# Designing a minibinder against a hemerythrin family protein

A tyrosine stands on the helical surface of our target, a hemerythrin family protein from Aliamphritea, with hydrophobic residues to one side and acidic ones to the other. Facing it is a minibinder of 94 residues. All structures and outcomes here are computed predictions, with no measured affinities behind them.

Target sequence: MEKTSDLIWQDTQHQELFRLIDKIKEDGVEADIFVRLYDYAEHHFSLEEAYMRESGYPDIESHIAAHNKFRQELTNMVTQHHDYDEVLRESLATFLSEWLKRHIWGVDKQFEAYILSSDIK

Starting binder: MKRIIKEELEELLEEVKETENPTFYGLLALVFAWRVNAANKAMGKESSEEVKLTLRMIHRFKMVLIEKGLTDEERKQKLIKAIEESIKDIEKAM

Co-folded model of the target and the binder:
């Protein structure tokens, strides 16, 4: 996977998120992969938000709003279905992959630039 | 916020009682609990009783989804119990 951030922890977590999203597409995957993805995404968001608070990142509220929009859009997608089936899994994988790409190359890049300029890691 | 969370859980509980797809409803429950936790954090309540009961709710729903070897009926009954316990936690905090 192409490098997503000069912050090693952030790039590592982005890589793991994409790996988990890809596993959702695999045949026979039980719902526990979604639990793993949920746990990892929440860990990732929490770590980013903690670094933003510690560093005094001025746009933290905008970044938190992006994380909350993700949670809302995920909820909306799930509620549009009736079964945990291949159609839901494909829709989730597509949404999550596209959302994560936009998030990484958007608001995460803004935070990365702030941290690199401030000597906080 | 507690009243709204309780009402949402009560509505979910009634749907779960009728479902043939307990895994799907376990997924819905977990995503709901995730949003509640994020809302609590946004209000600066990270060390509050609300956060503690929300984390218990999240744990309950995760365990329902990951447990292996359950029939659909067994998973359904565990989800019902997880939701009922979560409602009781909220009632005690109200």
């Amino acid at each position: 996977m192409e490098k997503t951030s000069d912050l090693i922890w952030q790039d590592t977590q982005h890589q793991e998120l994409f790996r988990l999203i890809d596993k959702i597409k695999e045949d026979g995957v039980e719902a526990d992969i979604f639990v793993r993805l949920y746990d990892y995404a929440e860990h990732h968001f929490s770590l980013e938000e903690a670094y933003m608070r510690e560093s005094g990142y001025p746009d933290i509220e905008s970044h938190i709003a992006a994380h909350n929009k993700f949670r809302q859009e995920l909820t909306n997608m799930v509620t549009q279905h009736h079964d945990y089936d291949e159609v839901l899994r494909e829709s989730l994988a597509t949404f999550l992959s596209e959302w994560l790409k936009r998030h990484i190359w958007g608001v995460d890049k803004q935070f990365e630039a702030y941290i690199l300029s401030s000597d906080i890691k | 916020m507690k009243r709204i969370i309780k009402e949402e859980l009560e509505e979910l509980l009634e749907e779960v009682k009728e479902t043939e797809n307990p895994t799907f409803y376990g997924l819905l429950a977990l995503v709901f609990a995730w949003r509640v936790n994020a809302a609590n954090k946004a209000m600066g309540k990270e060390s509050s009783e609300e956060v503690k009961l929300t984390l218990r709710m999240i744990h309950r729903f995760k365990m329902v989804l990951i447990e292996k070897g359950l029939t659909d009926e067994e998973r359904k009954q565990k989800l019902i119990k997880a939701i009922e316990e979560s409602i009781k936690d909220i009632e005690k905090a109200m």

Every edit is made in the binder. Each variant is compared with the parent sequence, meaning the best design so far.

1. What happens if we change Phe24 to Leu and Lys41 to His? Phe24 lies against the target's Val78, Leu88 and the loop from His81 to Asp83, while Lys41 forms salt bridges with its Glu42 and Glu49. The variant is expected to be a weaker binder and is dropped. No reliable pose emerges, so blaming the lost aromatic surface or charge is only a guess.

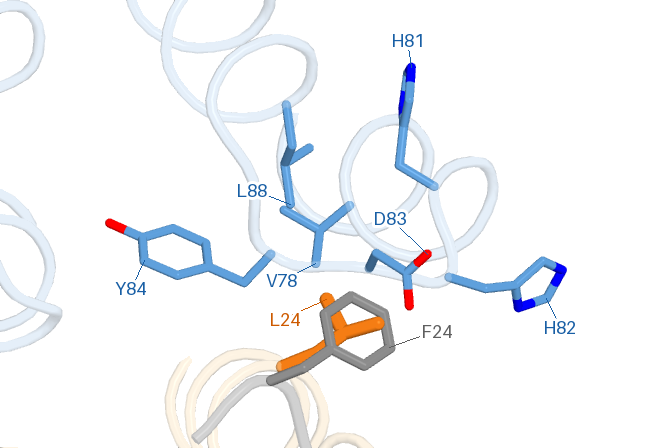
Phe24 to Leu near target Val78, His81 and Leu88, with the old side chain gray, the new one orange and target residues blue. Each close-up shows one of several predicted models, with close polar atoms joined by dashes; the text counts only contacts that most of the models share.

2. What about Phe24 to Tyr, against that same loop, together with Ile4 to Glu, at a position with no steady target contact? This pair is predicted to boost binding and enters the parent sequence. Tyr24 keeps the loop packing and adds hydrogen bonds to the backbone of target Val78 and His81. These may help, though the edits are not separated.

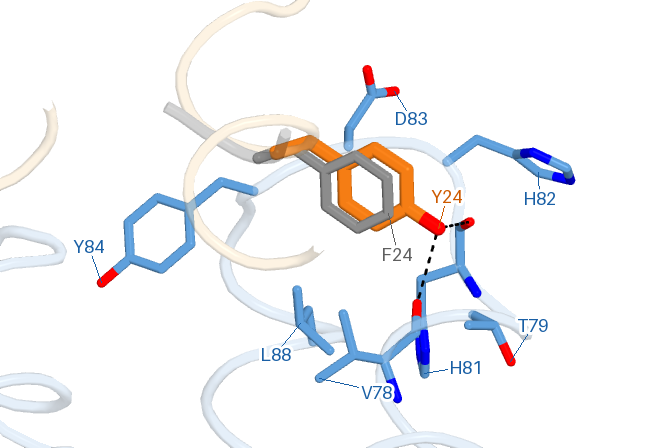
Phe24 to Tyr beside target Val78 and the loop from His81 to Tyr84.

3. How do Lys62 to Gln and Ile66 to Ala fare? Both old residues touch target Val35; Lys62 also pairs with the target's Asp39, and Ile66 meets its Asp32. Predicted binding is about unchanged, and the parent sequence stays. The binder docks differently, however, with both new residues against target Thr79 and Gln62 hydrogen-bonded to the His81 backbone. Similar outcomes can hide different interfaces.

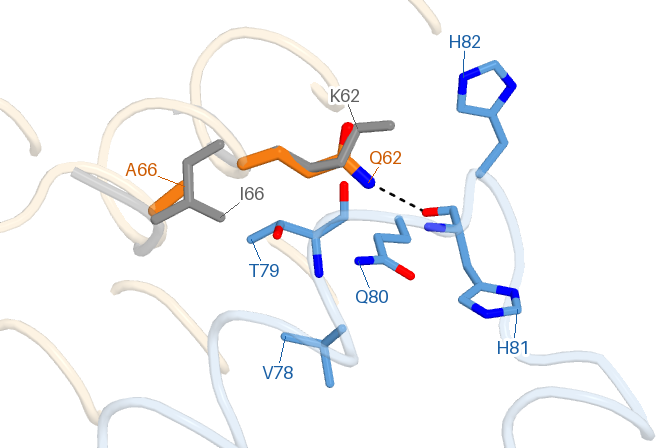
Lys62 to Gln and Ile66 to Ala near target Thr79 and His81, with the old binder laid onto the new pose.

4. Binder Leu28 rests on target Thr79, and binder Lys68 forms salt bridges with target Glu30 and Asp32. What follows from Leu28 to Tyr and Lys68 to Tyr? We expect a much weaker binder and keep neither edit. The variant cannot be placed with confidence; crowding at position 28 or lost charge pairing at 68 could be responsible.

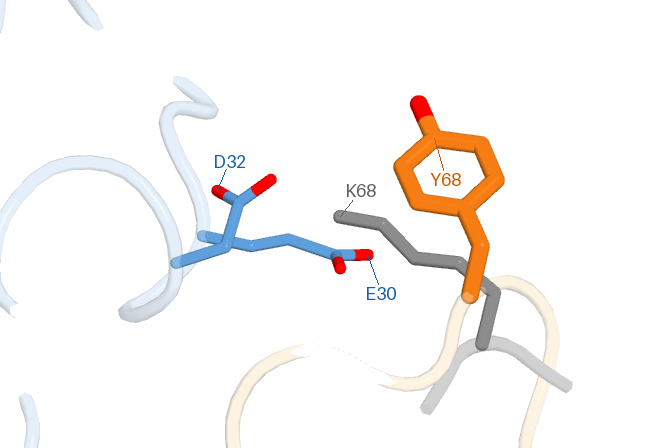
Lys68 to Tyr beside target Glu30 and Asp32.

5. And Arg35 to Lys with Ile66 to Pro? Arg35 only grazes target Gln72 and Thr75, while Ile66 leans on target Asp32 and Val35. The edits are predicted to diminish binding and are set aside. There is no dependable pose to inspect, but proline lacks a backbone amide hydrogen and may disturb the binder's third helix.

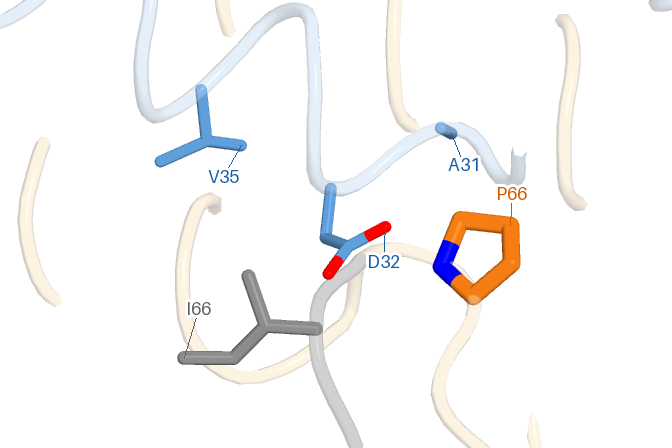
Ile66 to Pro near target Ala31, Asp32 and Val35, with the variant laid onto the earlier design's pose.

6. What if two side chains trade places, Leu28 to Trp and Trp34 to Leu? Leu28 touches target Thr79, and Trp34 covers target Tyr38 and Leu74. The swap is predicted to diminish binding sharply, so the parent sequence stands. No convincing complex appears. As with tyrosine, a large ring may fit poorly at 28, although lost packing at 34 could also matter.

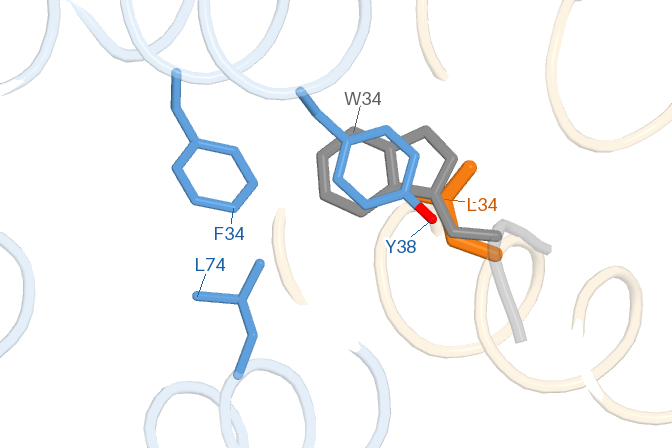
Trp34 to Leu beside target Phe34, Tyr38 and Leu74.

7. Where do Trp34 to His and Lys41 to Arg take us? Trp34 lies on target Tyr38 and Leu74; Lys41 hydrogen-bonds to target Ser46, near the like charge of target Arg71. This variant is expected to be a stronger binder and becomes the parent sequence. His34 meets the target's Tyr38 and Glu42 and hydrogen-bonds to its Asp39, while Arg41 rests against Ser46. A smaller, more polar ring may suit this acidic edge, but either edit could contribute.

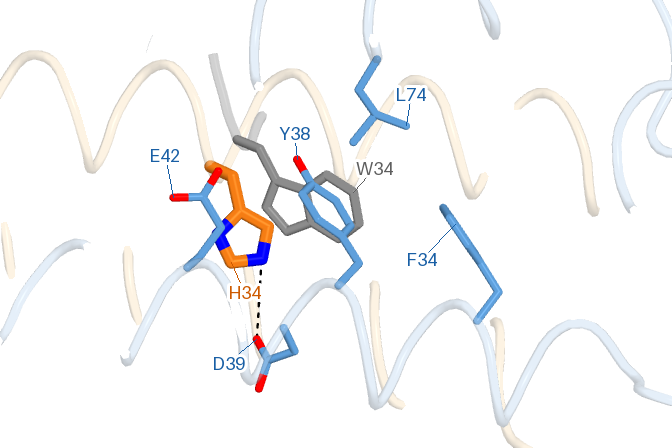
Trp34 to His among target Tyr38, Asp39 and Glu42.

8. Binder Leu30 touches target Val35 and Tyr38, and binder Val31 touches target Tyr38 and Thr75. What do Leu30 to Lys and Val31 to Ile do? They are predicted to diminish binding and are discarded. Lys30 gains a salt bridge with target Asp39 and Ile31 reaches target Leu74 and Val78, yet binder Leu28, Arg41 and Lys62 each lose packing. The local gains may come at the expense of the wider fit.

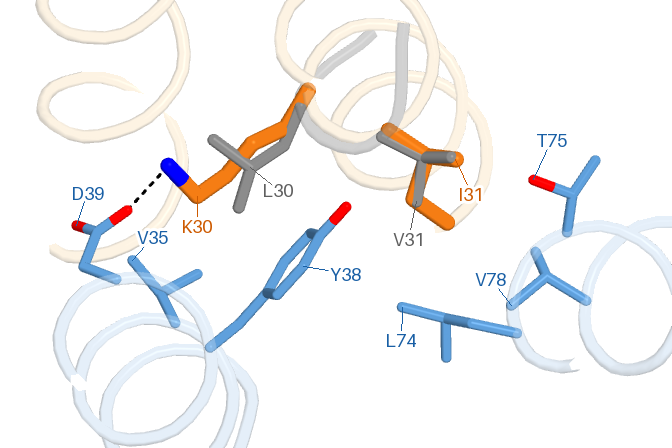
Val31 to Ile and Leu30 to Lys near target Val35, Tyr38, Asp39 and Thr75.

9. What would you expect from Tyr24 to Arg and Arg35 to Gln? Tyr24 packs and hydrogen-bonds at the target's His81 loop, while Arg35 just brushes its Thr75. Predicted binding hardly moves, and neither edit is kept. Arg24 hydrogen-bonds to the backbone of target Val78, Thr79 and His81, and Gln35 meets target Arg71, perhaps offsetting the lost ring packing.

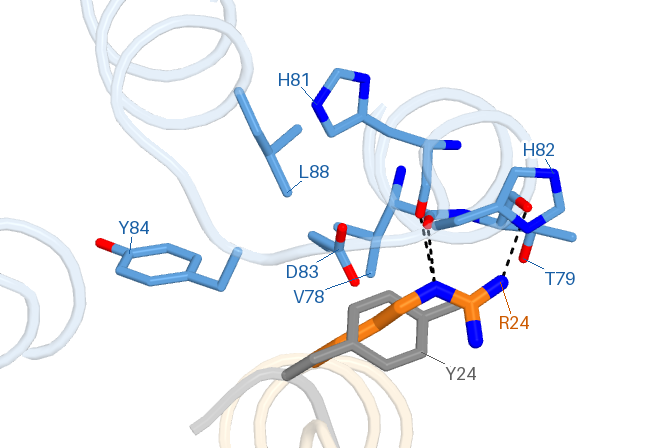
Tyr24 to Arg beside target Val78, Thr79 and His81.

10. How does the target receive Asn21 to Asp and Leu28 to Glu? Asn21 touches its Asp83, and Leu28 its Val78 and Thr79. A far weaker binder is expected, and the variant is dropped. No trustworthy pose is found, but one new carboxylate might repel Asp83 while the other replaces a hydrophobic contact.

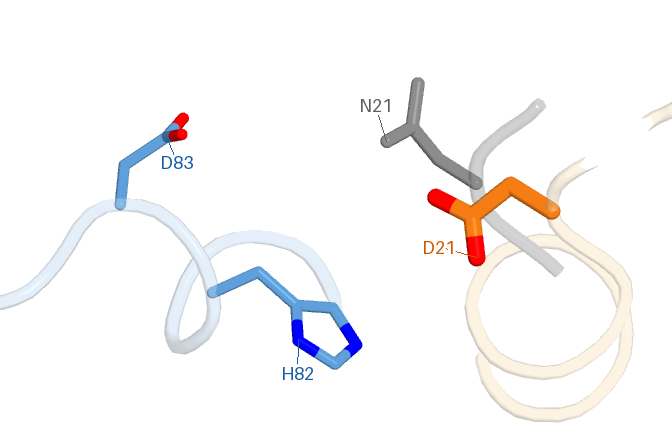
Asn21 to Asp beside target His82 and Asp83.

11. What comes of Tyr24 to Phe with Asn37 to Lys? Tyr24 hydrogen-bonds to the target backbone at Val78 and His81, and Asn37 scarcely reaches target Ser46. The pair is predicted to diminish binding greatly and is left behind. The pose is uncertain. Losing the hydroxyl may hurt, but the starting binder docks with Phe24, so the new lysine is also a suspect.

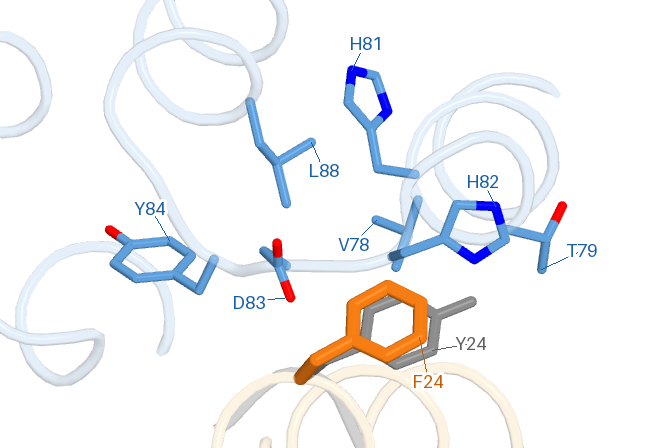
Tyr24 to Phe near target Val78, His81 and Asp83.

12. Binder Leu27 sits against target Phe34 and Tyr84, and binder Leu30 against target Val35 and Tyr38. How about Leu27 to Tyr and Leu30 to Val? The result is expected to be a much weaker binder, and we retain the parent sequence. Without a settled pose, we can only suppose that tyrosine crowds its aromatic neighbours or that valine offers too little reach and helix stability.

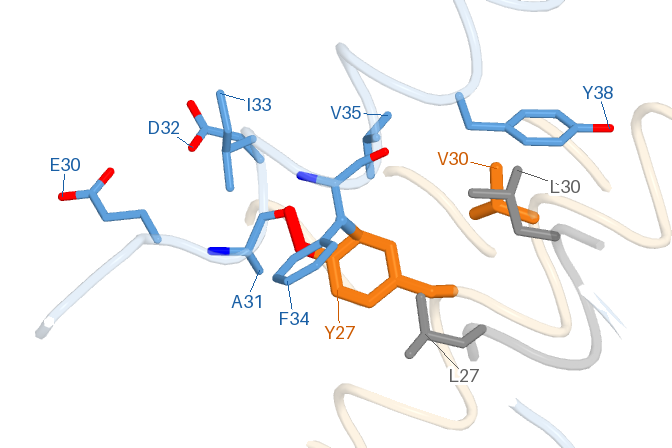
Leu27 to Tyr and Leu30 to Val near target Phe34, Val35 and Tyr38.

13. What changes with Tyr24 to Met and Ile66 to Leu? Tyr24 holds the target's His81 loop, and Ile66 contacts its Asp32 and Val35. Binding is predicted to stay about level, so the parent sequence remains. Leu66 keeps the same partners, while Met24 lies against target Val78, His81, Asp83, Tyr84 and Leu88. Flexible hydrophobic packing can apparently stand in for tyrosine's hydrogen bonds.

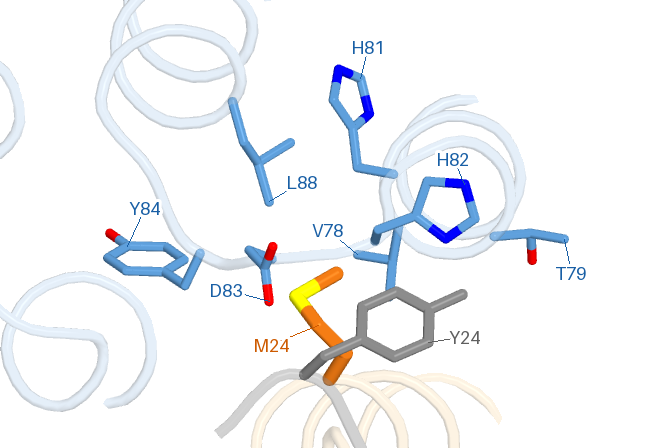
Tyr24 to Met among target Val78, Tyr84 and Leu88.

14. What if Ile66 to Leu comes with His34 to Trp instead, replacing a ring that touches target Tyr38, Asp39 and Glu42? This combination is predicted to diminish binding and is not kept. Leu66 again preserves its contacts, but Trp34 meets only Tyr38, which binder Leu30 and Val31 no longer touch. The bulkier ring is the likelier cause, though it is not tested alone.

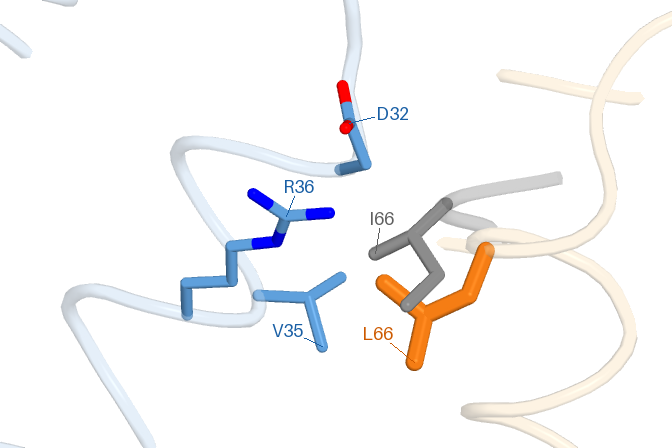
Ile66 to Leu beside target Asp32, Val35 and Arg36.

15. Neither Met43 nor Leu55 of the binder steadily touches the target. What do Met43 to Gln and Leu55 to Glu bring? The variant is expected to be a weaker binder and is set aside. The new residues make no steady contact either, so the contacts offer no explanation. Replacing hydrophobic residues may unsettle the binder's own fold.

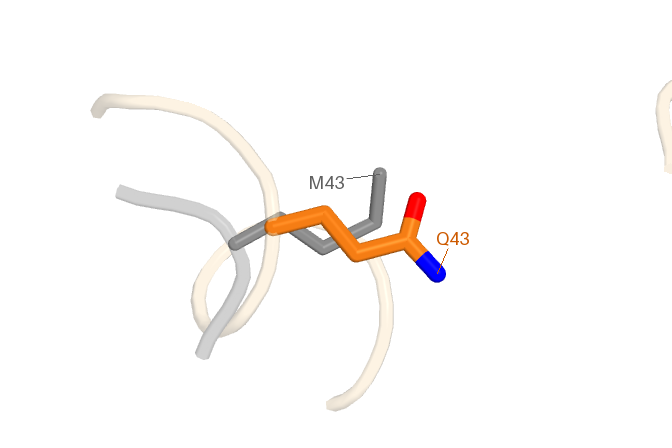
Met43 to Gln, with no target residue close enough to be drawn.

16. What does Ala38 to Gly do, given that the alanine rests on target Arg71? It is predicted to boost binding and joins the parent sequence. Gly38 only skims target Asn68 and Arg71. Elsewhere, binder Tyr24 reaches target Leu88 and binder Leu27 regains target Val78, although His34 loses its hydrogen bond to target Asp39. Removing the methyl group may let the helix settle more favorably.

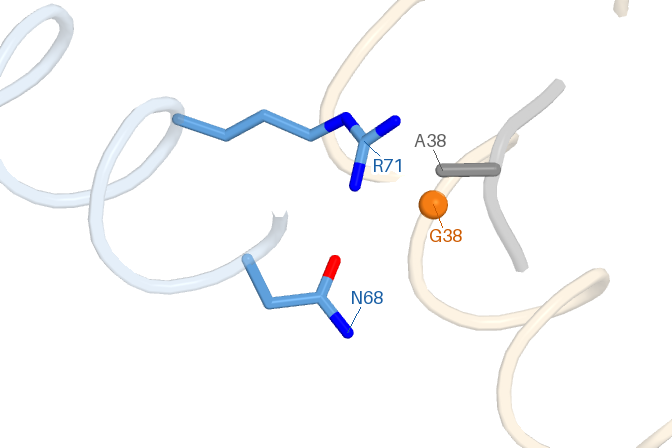
Ala38 to Gly beside target Asn68 and Arg71.

17. How do Val31 to Thr and Arg35 to Ala turn out? Val31 contacts target Tyr38, Leu74 and Thr75, while Arg35 lightly touches target Arg71 and Thr75. We expect a much stronger binder and keep both edits. Thr31 retains valine's partners, adds target Phe34 and hydrogen-bonds to Thr75 through side chain and backbone; Ala35 fits against Arg71. New hydrogen bonding and less charge repulsion are both plausible reasons.

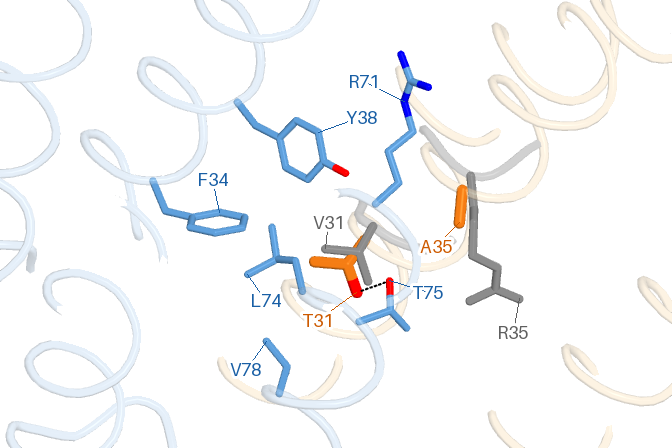
Val31 to Thr and Arg35 to Ala near target Phe34, Tyr38, Arg71 and Thr75.

That last variant is the best overall, with a confidently modelled interface, and is expected to be a far stronger binder than the start. It carries Ile4 to Glu, Phe24 to Tyr, Val31 to Thr, Trp34 to His, Arg35 to Ala, Ala38 to Gly and Lys41 to Arg.

Final binder: MKREIKEELEELLEEVKETENPTYYGLLALTFAHAVNGANRAMGKESSEEVKLTLRMIHRFKMVLIEKGLTDEERKQKLIKAIEESIKDIEKAM

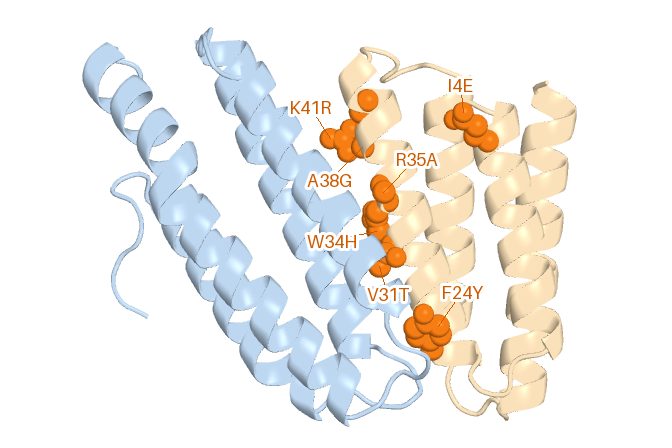
The final complex, with the target pale blue, the binder pale orange and side chains that differ from the start as orange spheres.

So what does this target want? The predictions favor an interface carried by the binder's second helix. Tyr24 packs and hydrogen-bonds at the target's His81 loop, though variants with Arg or Met there do about as well. Leucines at 27, 28 and 30 cover the patch formed by target Phe34, Val78 and Tyr84. Compact polar residues follow, Thr31 against target Thr75 and His34 against target Tyr38 and Glu42, then small ones at 35 and 38 opposite target Arg71. Of the retained edits, only Ala38 to Gly is tested alone.

Around this core, the favored design covers target Val35 with Leu65 and Ile66 and complements the surrounding charges: binder Arg41, Glu46, Lys62, Lys68 and Arg75 pair with target Glu49, Arg53, Asp39, Asp32 and Glu30, respectively. With the caution that paired edits share the blame, the predictions argue against large rings at binder positions 27, 28, 34 and 68, acids at 21 and 28, proline at 66, and polar replacements for Leu30, Met43 and Leu55.